# Substitutions in a minibinder against an Actinomycetes antitoxin domain protein

The target is the antitoxin Xre/MbcA/ParS-like toxin-binding domain-containing protein from Actinomycetes.

Target sequence: MSANPARRSTAAKSTTPKSAATVTVGGKVVDITRFRTEVLIERAGSVTAAAELLGVSKSQPSRWRTGEETPSPEKARALNDLEHVFSRAALIFEPDVIKDWMTGPNSYLQGARPIDVLRRRGVSEVLDALDAAEQIAFG

Starting minibinder: MSLKKIIKIYKEFVKEELADDPEMKEIFEEYIRLMEELVDVDDKGVMKIMPPLSYLLNIYEARR

Here is the predicted structure of the unmutated complex.
């Protein structure tokens, strides 16, 4: 039995973006980039924390979020990779621990920090380290 | 971090940016509805839904 009255899901909009970006590439890329950037900021806890994880200036995530700037292909991949890493890590760690795990030395990674491995070698080894951590935590 | 805020971000994206792809929009809306049902009782259930959504977003981005 699940009959719920309608709920108001709006009224949280503080700005309405009026992108003048090109319709073919800039608009679509900017929209997905905006979404990923907003999610990363919330997962990392702040714009500053997101910038640190991405290895970019503190202002860049805000400019990506508004569509004022488009990240390089490398940084767009980093956004995608971080989204996957955070989503996977949340099955193992409390949300406020994930950033500390990313930035602390990791024995599976031979003492390297997962964030450094992500930046230098890509996402696969970081996901493997998470699989190893899950085995220890739950297995 | 707030799972409710993340779900709200997903809802806004789906509503505003997937209007031109009603089949993909419907799929995302089903996953969002599931996350909303779970968020107060099973945070790990919500987290299990996010990797499939990330994969679908990559497909959407590639196809446009």
């Amino acid at each position: 039995m699940s009959a719920n009255p309608a709920r108001r899901s709006t009224a949280a909009k503080s700005t309405t973006p009026k992108s003048a970006a090109t319709v073919t590439v800039g608009g679509k890329v900017v929209d997905i980039t905006r979404f990923r950037t907003e999610v990363l900021i919330e997962r990392a806890g702040s714009v500053t924390a997101a910038a640190e994880l991405l290895g970019v200036s503190k202002s860049q995530p805000s400019r990506w979020r508004t569509g004022e700037e488009t990240p390089s292909p490398e940084k767009a991949r980093a956004l995608n990779d971080l989204e996957h890493v955070f989503s996977r890590a949340a099955l193992i760690f409390e949300p406020d621990v994930i950033k500390d795990w990313m930035t602390g030395p990791n024995s599976y990674l031979q003492g390297a920090r997962p964030i450094d491995v992500l930046r230098r070698r890509g996402v696969s080894e970081v996901l493997d380290a998470l699989d190893a951590a899950e085995q220890i935590a739950f297995g | 971090m707030s799972l409710k805020k993340i779900i709200k971000i997903y809802k806004e994206f789906v509503k505003e940016e997937l209007a031109d792809d009603p089949e993909m929009k419907e799929i995302f809306e089903e996953y969002i509805r599931l996350m909303e049902e779970l968020v107060d009782v099973d945070d790990k259930g919500v987290m299990k839904i996010m990797p499939p959504l990330s994969y679908l977003l990559n497909i959407y981005e590639a196809r446009r």

Every structure and outcome here reflects how a prediction model sees the interface, and none comes from an experiment.

## p.Ile6Gln

In binder helix 1, p.Ile6Gln is predicted to be deleterious compared with the starting design, which remains the template. A hydrophobic side chain becomes polar, but neither design docks reliably, so contacts cannot explain the drop.

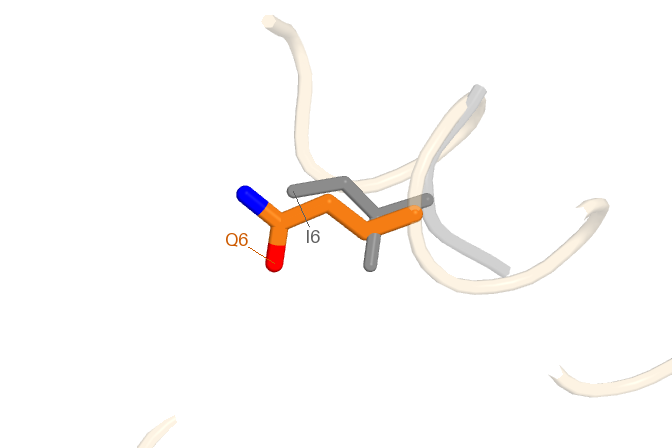
p.Ile6Gln with the old binder overlaid on the new pose, old side chain gray and new orange; target residues, otherwise blue, are too distant to appear. Here and below, any dashes link polar atoms that lie close in one sampled model; a bond that most other predictions lack is treated as absent in the text.

## p.Lys11Thr

Predicted binding is weaker with p.Lys11Thr. Threonine generally suits helices less well than lysine, which might matter in binder helix 1, but there is no dependable interface to inspect.

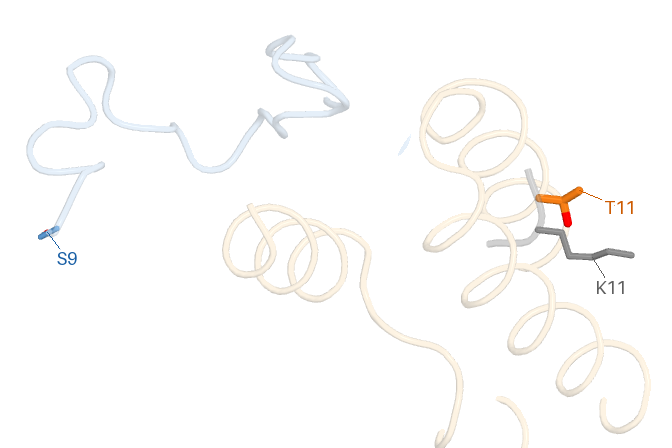
p.Lys11Thr with target Ser9.

## p.Ser2Gly, p.Glu12Arg, p.Glu16Leu and p.Met47Arg

Together, p.Ser2Gly, p.Glu12Arg, p.Glu16Leu and p.Met47Arg are predicted to be neutral, and are not kept. A defined pose does emerge: binder Arg12 and Arg47 form salt bridges with target Glu38 and Glu94, respectively, and Arg47 also rests against target Ala90. Binder Gly2 makes a backbone hydrogen bond with target Glu42, while binder Leu16 grazes target Lys28. Plausible contacts alone do not guarantee improvement.

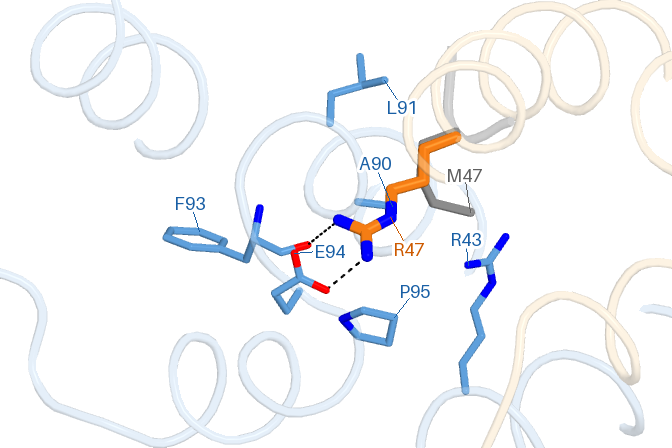
p.Met47Arg among target residues including Ala90, Leu91 and Glu94.

## p.Met1Ser, p.Met50Ile, p.Ser54Arg and p.Asn58Gln

The variant combining p.Met1Ser, p.Met50Ile, p.Ser54Arg and p.Asn58Gln is inferior by the score. It alters the binder's N-terminus and helix 3, but its placement stays uncertain and no single substitution can be blamed.

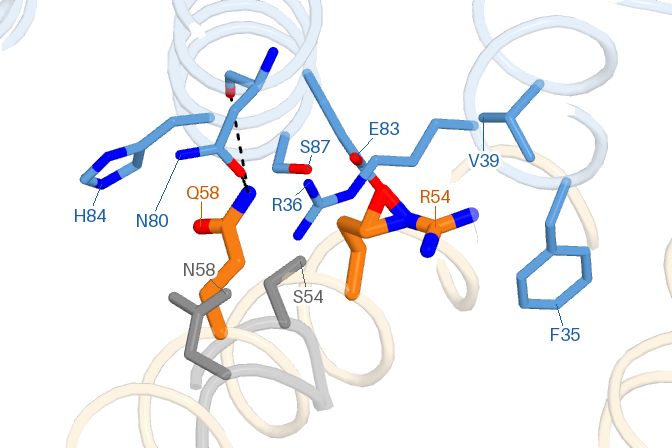
p.Ser54Arg and p.Asn58Gln with target residues including Arg36, Asn80 and Glu83.

## p.Ser54Asp

On its own, p.Ser54Asp is expected to hurt. It adds a negative charge to binder helix 3 without settling the docking, so the cause remains unclear.

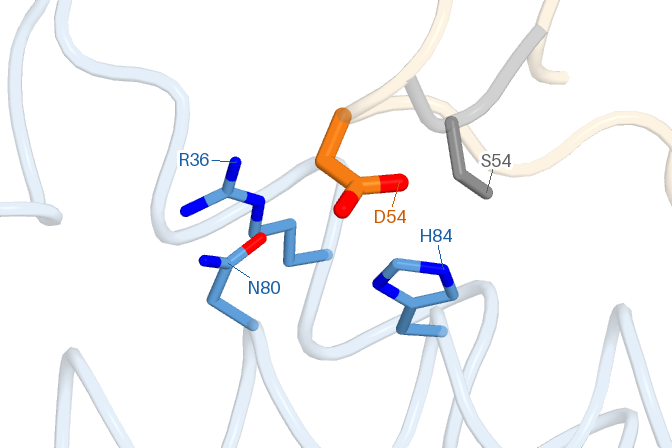
p.Ser54Asp near target Arg36, Asn80 and His84, with the old binder overlaid on the new pose.

## p.Ser2Met

The predicted effect of p.Ser2Met is strongly positive, and this variant becomes the template. The binder now docks convincingly, with its Met2, at the start of helix 1, lying against target Glu42, Arg43 and Pro95. Methionine probably reaches the proline ring and the aliphatic stems of the charged residues, a surface serine is too small to cover.

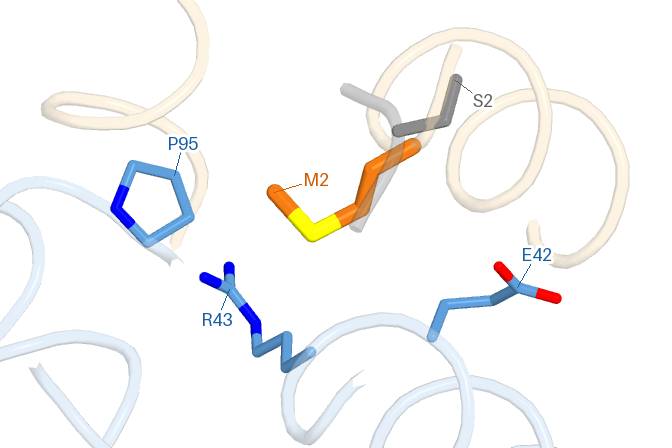
p.Ser2Met with target Glu42, Arg43 and Pro95.

## p.Glu12Ala, p.Glu17Asp, p.Leu18Val and p.Met50Gln

Combining p.Glu12Ala, p.Glu17Asp, p.Leu18Val and p.Met50Gln makes predicted binding far weaker. In the template, binder Glu17 leans on target Val30 and Phe35, binder Leu18 brushes target Val25, and binder Met50 makes a backbone hydrogen bond with target Arg43. Removing binder Glu12 might relieve repulsion from target Glu38, but it also removes a side chain touching Phe35. The variant has no reliable pose, and the individual effects cannot be separated.

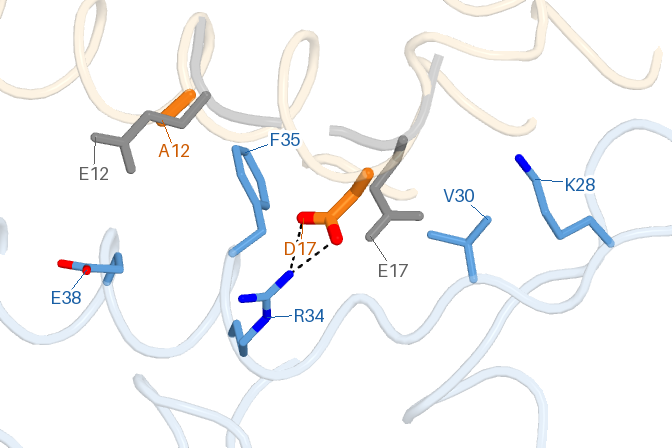
p.Glu17Asp and p.Glu12Ala with target residues including Val30, Phe35 and Glu38.

## p.Phe13Val, p.Asp20Glu, p.Asp21Asn and p.Ser54Asn

As a set, p.Phe13Val, p.Asp20Glu, p.Asp21Asn and p.Ser54Asn are predicted to be highly deleterious, and docking becomes uncertain. The template's Phe13 covers target Val30, Ile32 and Phe35, a hydrophobic patch that valine may be too short to span. However, its Asp20 pairs with target Lys28 and its Ser54 hydrogen-bonds to target Arg36, so there are other suspects. Binder Asp21 only skims the target.

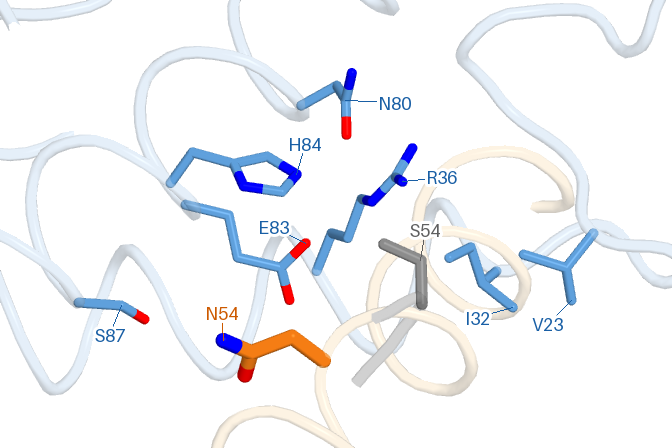
p.Ser54Asn overlaid on the earlier pose, near target Arg36, Asn80 and Glu83.

## p.Glu17Ser

The loop substitution p.Glu17Ser is expected to help, and joins Met2 in the template. Where binder Glu17 lies against target Val30 and Phe35, serine hydrogen-bonds to target Asp31, plausibly a better partner for a hydroxyl than for another carboxylate.

The pose also moves, so the benefit may be distributed. Binder Tyr10 meets target Phe35, binder Pro51 meets target Ser87, and binder Glu12 moves away from the like-charged target Glu38, though some packing on target Val30 and Val39 is lost.

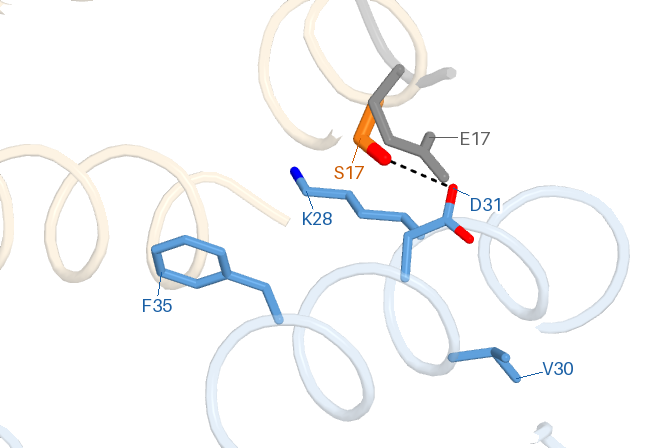
p.Glu17Ser with target Lys28, Val30, Asp31 and Phe35.

## p.Glu61Asp

By the score, p.Glu61Asp is far inferior. In binder helix 3, Glu61 rests on target Ile32 and forms a salt bridge with target Arg36. Aspartate keeps the charge but apparently lacks the reach, and merely grazes target Thr24 in a shifted pose. Binder Ser17 also loses its bond to target Asp31.

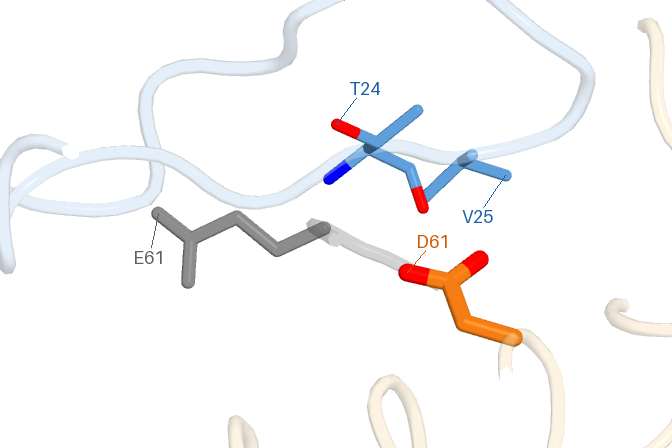
p.Glu61Asp near target Thr24 and Val25, with the old binder overlaid on the new pose.

## p.Glu61Gln

With p.Glu61Gln, predicted binding is much weaker. The binder repositions, and its Gln61 hydrogen-bonds to the backbone of target Thr24 instead of engaging target Ile32 and Arg36. Glutamine preserves length but not charge, so alongside the aspartate result this suggests that both matter.

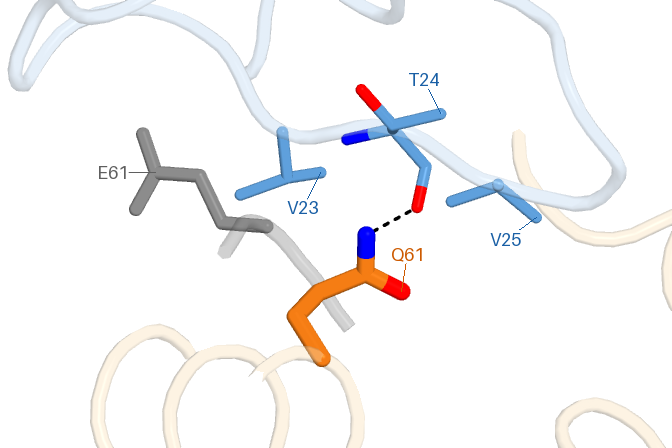
p.Glu61Gln near target Val23, Thr24 and Val25, with the old binder overlaid on the new pose.

## p.Lys5Glu

The charge reversal p.Lys5Glu has a strongly negative predicted effect. Both side chains contact target Glu42 from binder helix 1, though the pose shifts. Placing one carboxylate against another is the likely cost.

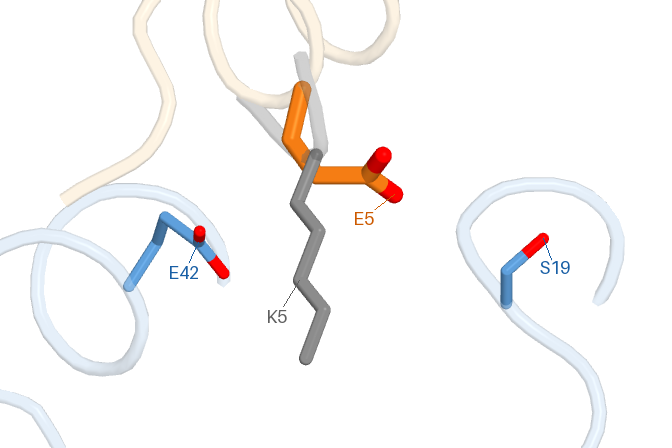
p.Lys5Glu with target Ser19 and Glu42.

## p.Lys48Glu

In binder helix 3, p.Lys48Glu is predicted to be deleterious. Glutamate actually makes fuller contact with target Leu91 than lysine does, so the contacts offer no clear explanation.

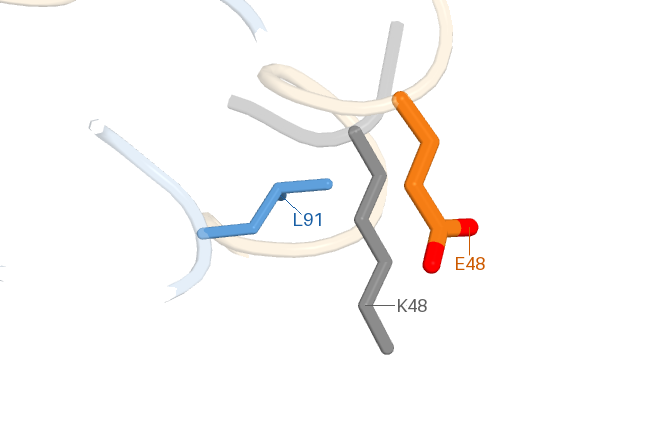
p.Lys48Glu beside target Leu91.

## p.Met2Val, p.Tyr10Phe, p.Phe13Met and p.Tyr60Val

Introducing p.Met2Val, p.Tyr10Phe, p.Phe13Met and p.Tyr60Val is expected to hurt badly, and leaves no trustworthy pose. All are interface positions in the template. Binder Met2 sits on target Glu42 and Pro95, binder Tyr10 and Phe13 share target Phe35, and binder Tyr60 lies along target Lys28 and Ile32. The replacements are all hydrophobic, which suggests that size and shape matter, although none is tested alone.

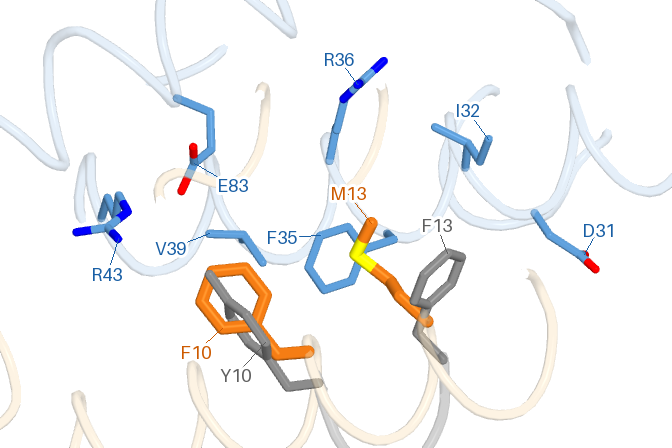
p.Phe13Met and p.Tyr10Phe overlaid on the earlier pose, near target Asp31, Ile32 and Phe35.

## p.Leu57Glu

Predicted binding weakens with p.Leu57Glu. Binder Leu57 nestles against target Ile32 and Phe35, whereas glutamate hydrogen-bonds to the backbone of target Gly26 in an altered pose. That nonpolar patch probably accommodates a charge poorly, and new contacts from binder helix 1 do not compensate.

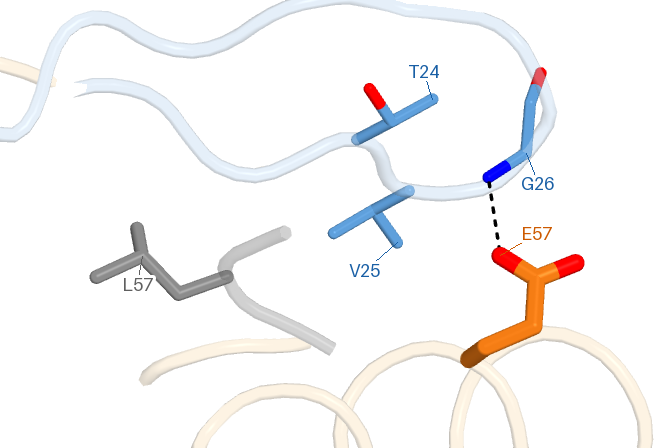
p.Leu57Glu near target Thr24, Val25 and Gly26, with the old binder overlaid on the new pose.

## p.Lys5Arg, p.Gly45Ala, p.Pro52Glu and p.Ser54Arg

The variant carrying p.Lys5Arg, p.Gly45Ala, p.Pro52Glu and p.Ser54Arg is far superior by the score and becomes the template. Binder Arg5 keeps lysine's packing against target Glu42 and adds a salt bridge. Binder Arg54 trades serine's hydrogen bond to target Glu83 for bonds to the side chain and backbone of target Asn80, while lying across Glu83 and His84. Binder Ile6 and Ile9 gain packing too.

Binder positions 45 and 52 make no lasting target contact before or after, though replacing glycine and proline may stabilize helix 3. Credit belongs to the group, especially as Arg54 also appears in an earlier, inferior combination.

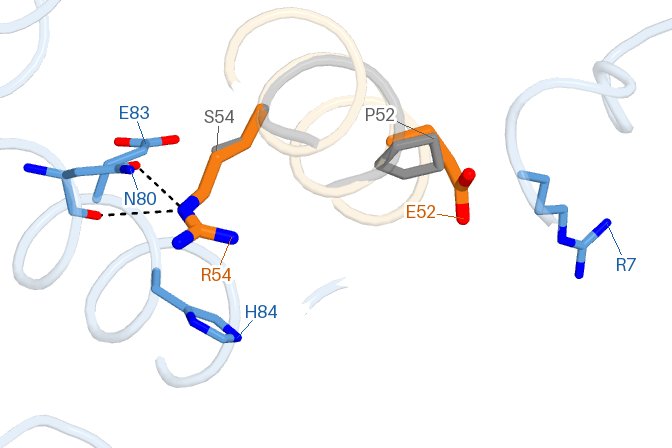
p.Ser54Arg and p.Pro52Glu with target Arg7, Asn80, Glu83 and His84, the old binder overlaid on the new pose.

## p.Glu61Gln on the updated template

In this background, p.Glu61Gln has a negative predicted effect, milder than before, and is not kept. Binder Gln61 stays on target Ile32, but the salt bridge with target Arg36 gives way to a hydrogen bond, again suggesting that the charge contributes. Binder Arg54 also loses its bond to the backbone of target Asn80.

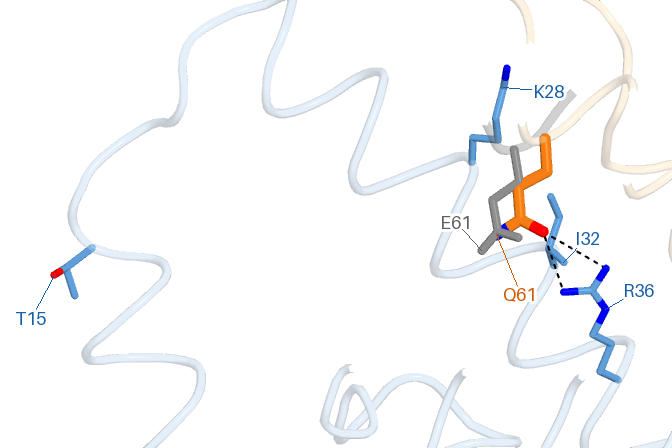
p.Glu61Gln with target Thr15, Lys28, Ile32 and Arg36.

## The final design and what the predictions favor

The best design carries p.Ser2Met, p.Lys5Arg, p.Glu17Ser, p.Gly45Ala, p.Pro52Glu and p.Ser54Arg. Its predicted binding is far stronger than that of the starting design, and its interface is modelled with confidence.

Final sequence: MMLKRIIKIYKEFVKESLADDPEMKEIFEEYIRLMEELVDVDDKAVMKIMPELRYLLNIYEARR

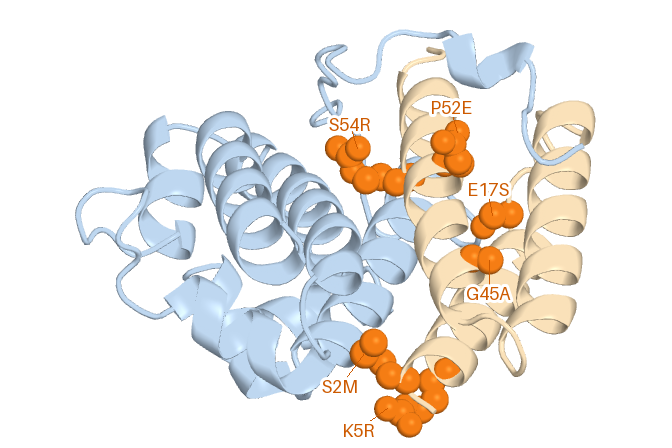
The final complex, with the target pale blue, the binder pale orange and side chains that differ from the start as orange spheres.

The predictions favor a hydrophobic center, with binder Ile9, Tyr10, Phe13, Leu57 and Tyr60 covering the patch formed by target Ile32 and Phe35. At the start of binder helix 1, they favor a long nonpolar side chain at position 2 reaching target Pro95, and a positive one at position 5 facing target Glu42.

Among the polar contacts, a small hydroxyl side chain at binder position 17 suits target Asp31, and binder position 61 appears to need glutamate's length and charge for target Arg36. Binder Arg54 fits against target Asn80, Glu83 and His84, although its support, like that for Ala45 and Glu52 in the binder, comes only from a combined variant.

The predictions disfavor acidic residues at binder positions 5, 48 and 57, shortening or neutralizing binder Glu61, and trimming several large interface side chains at once.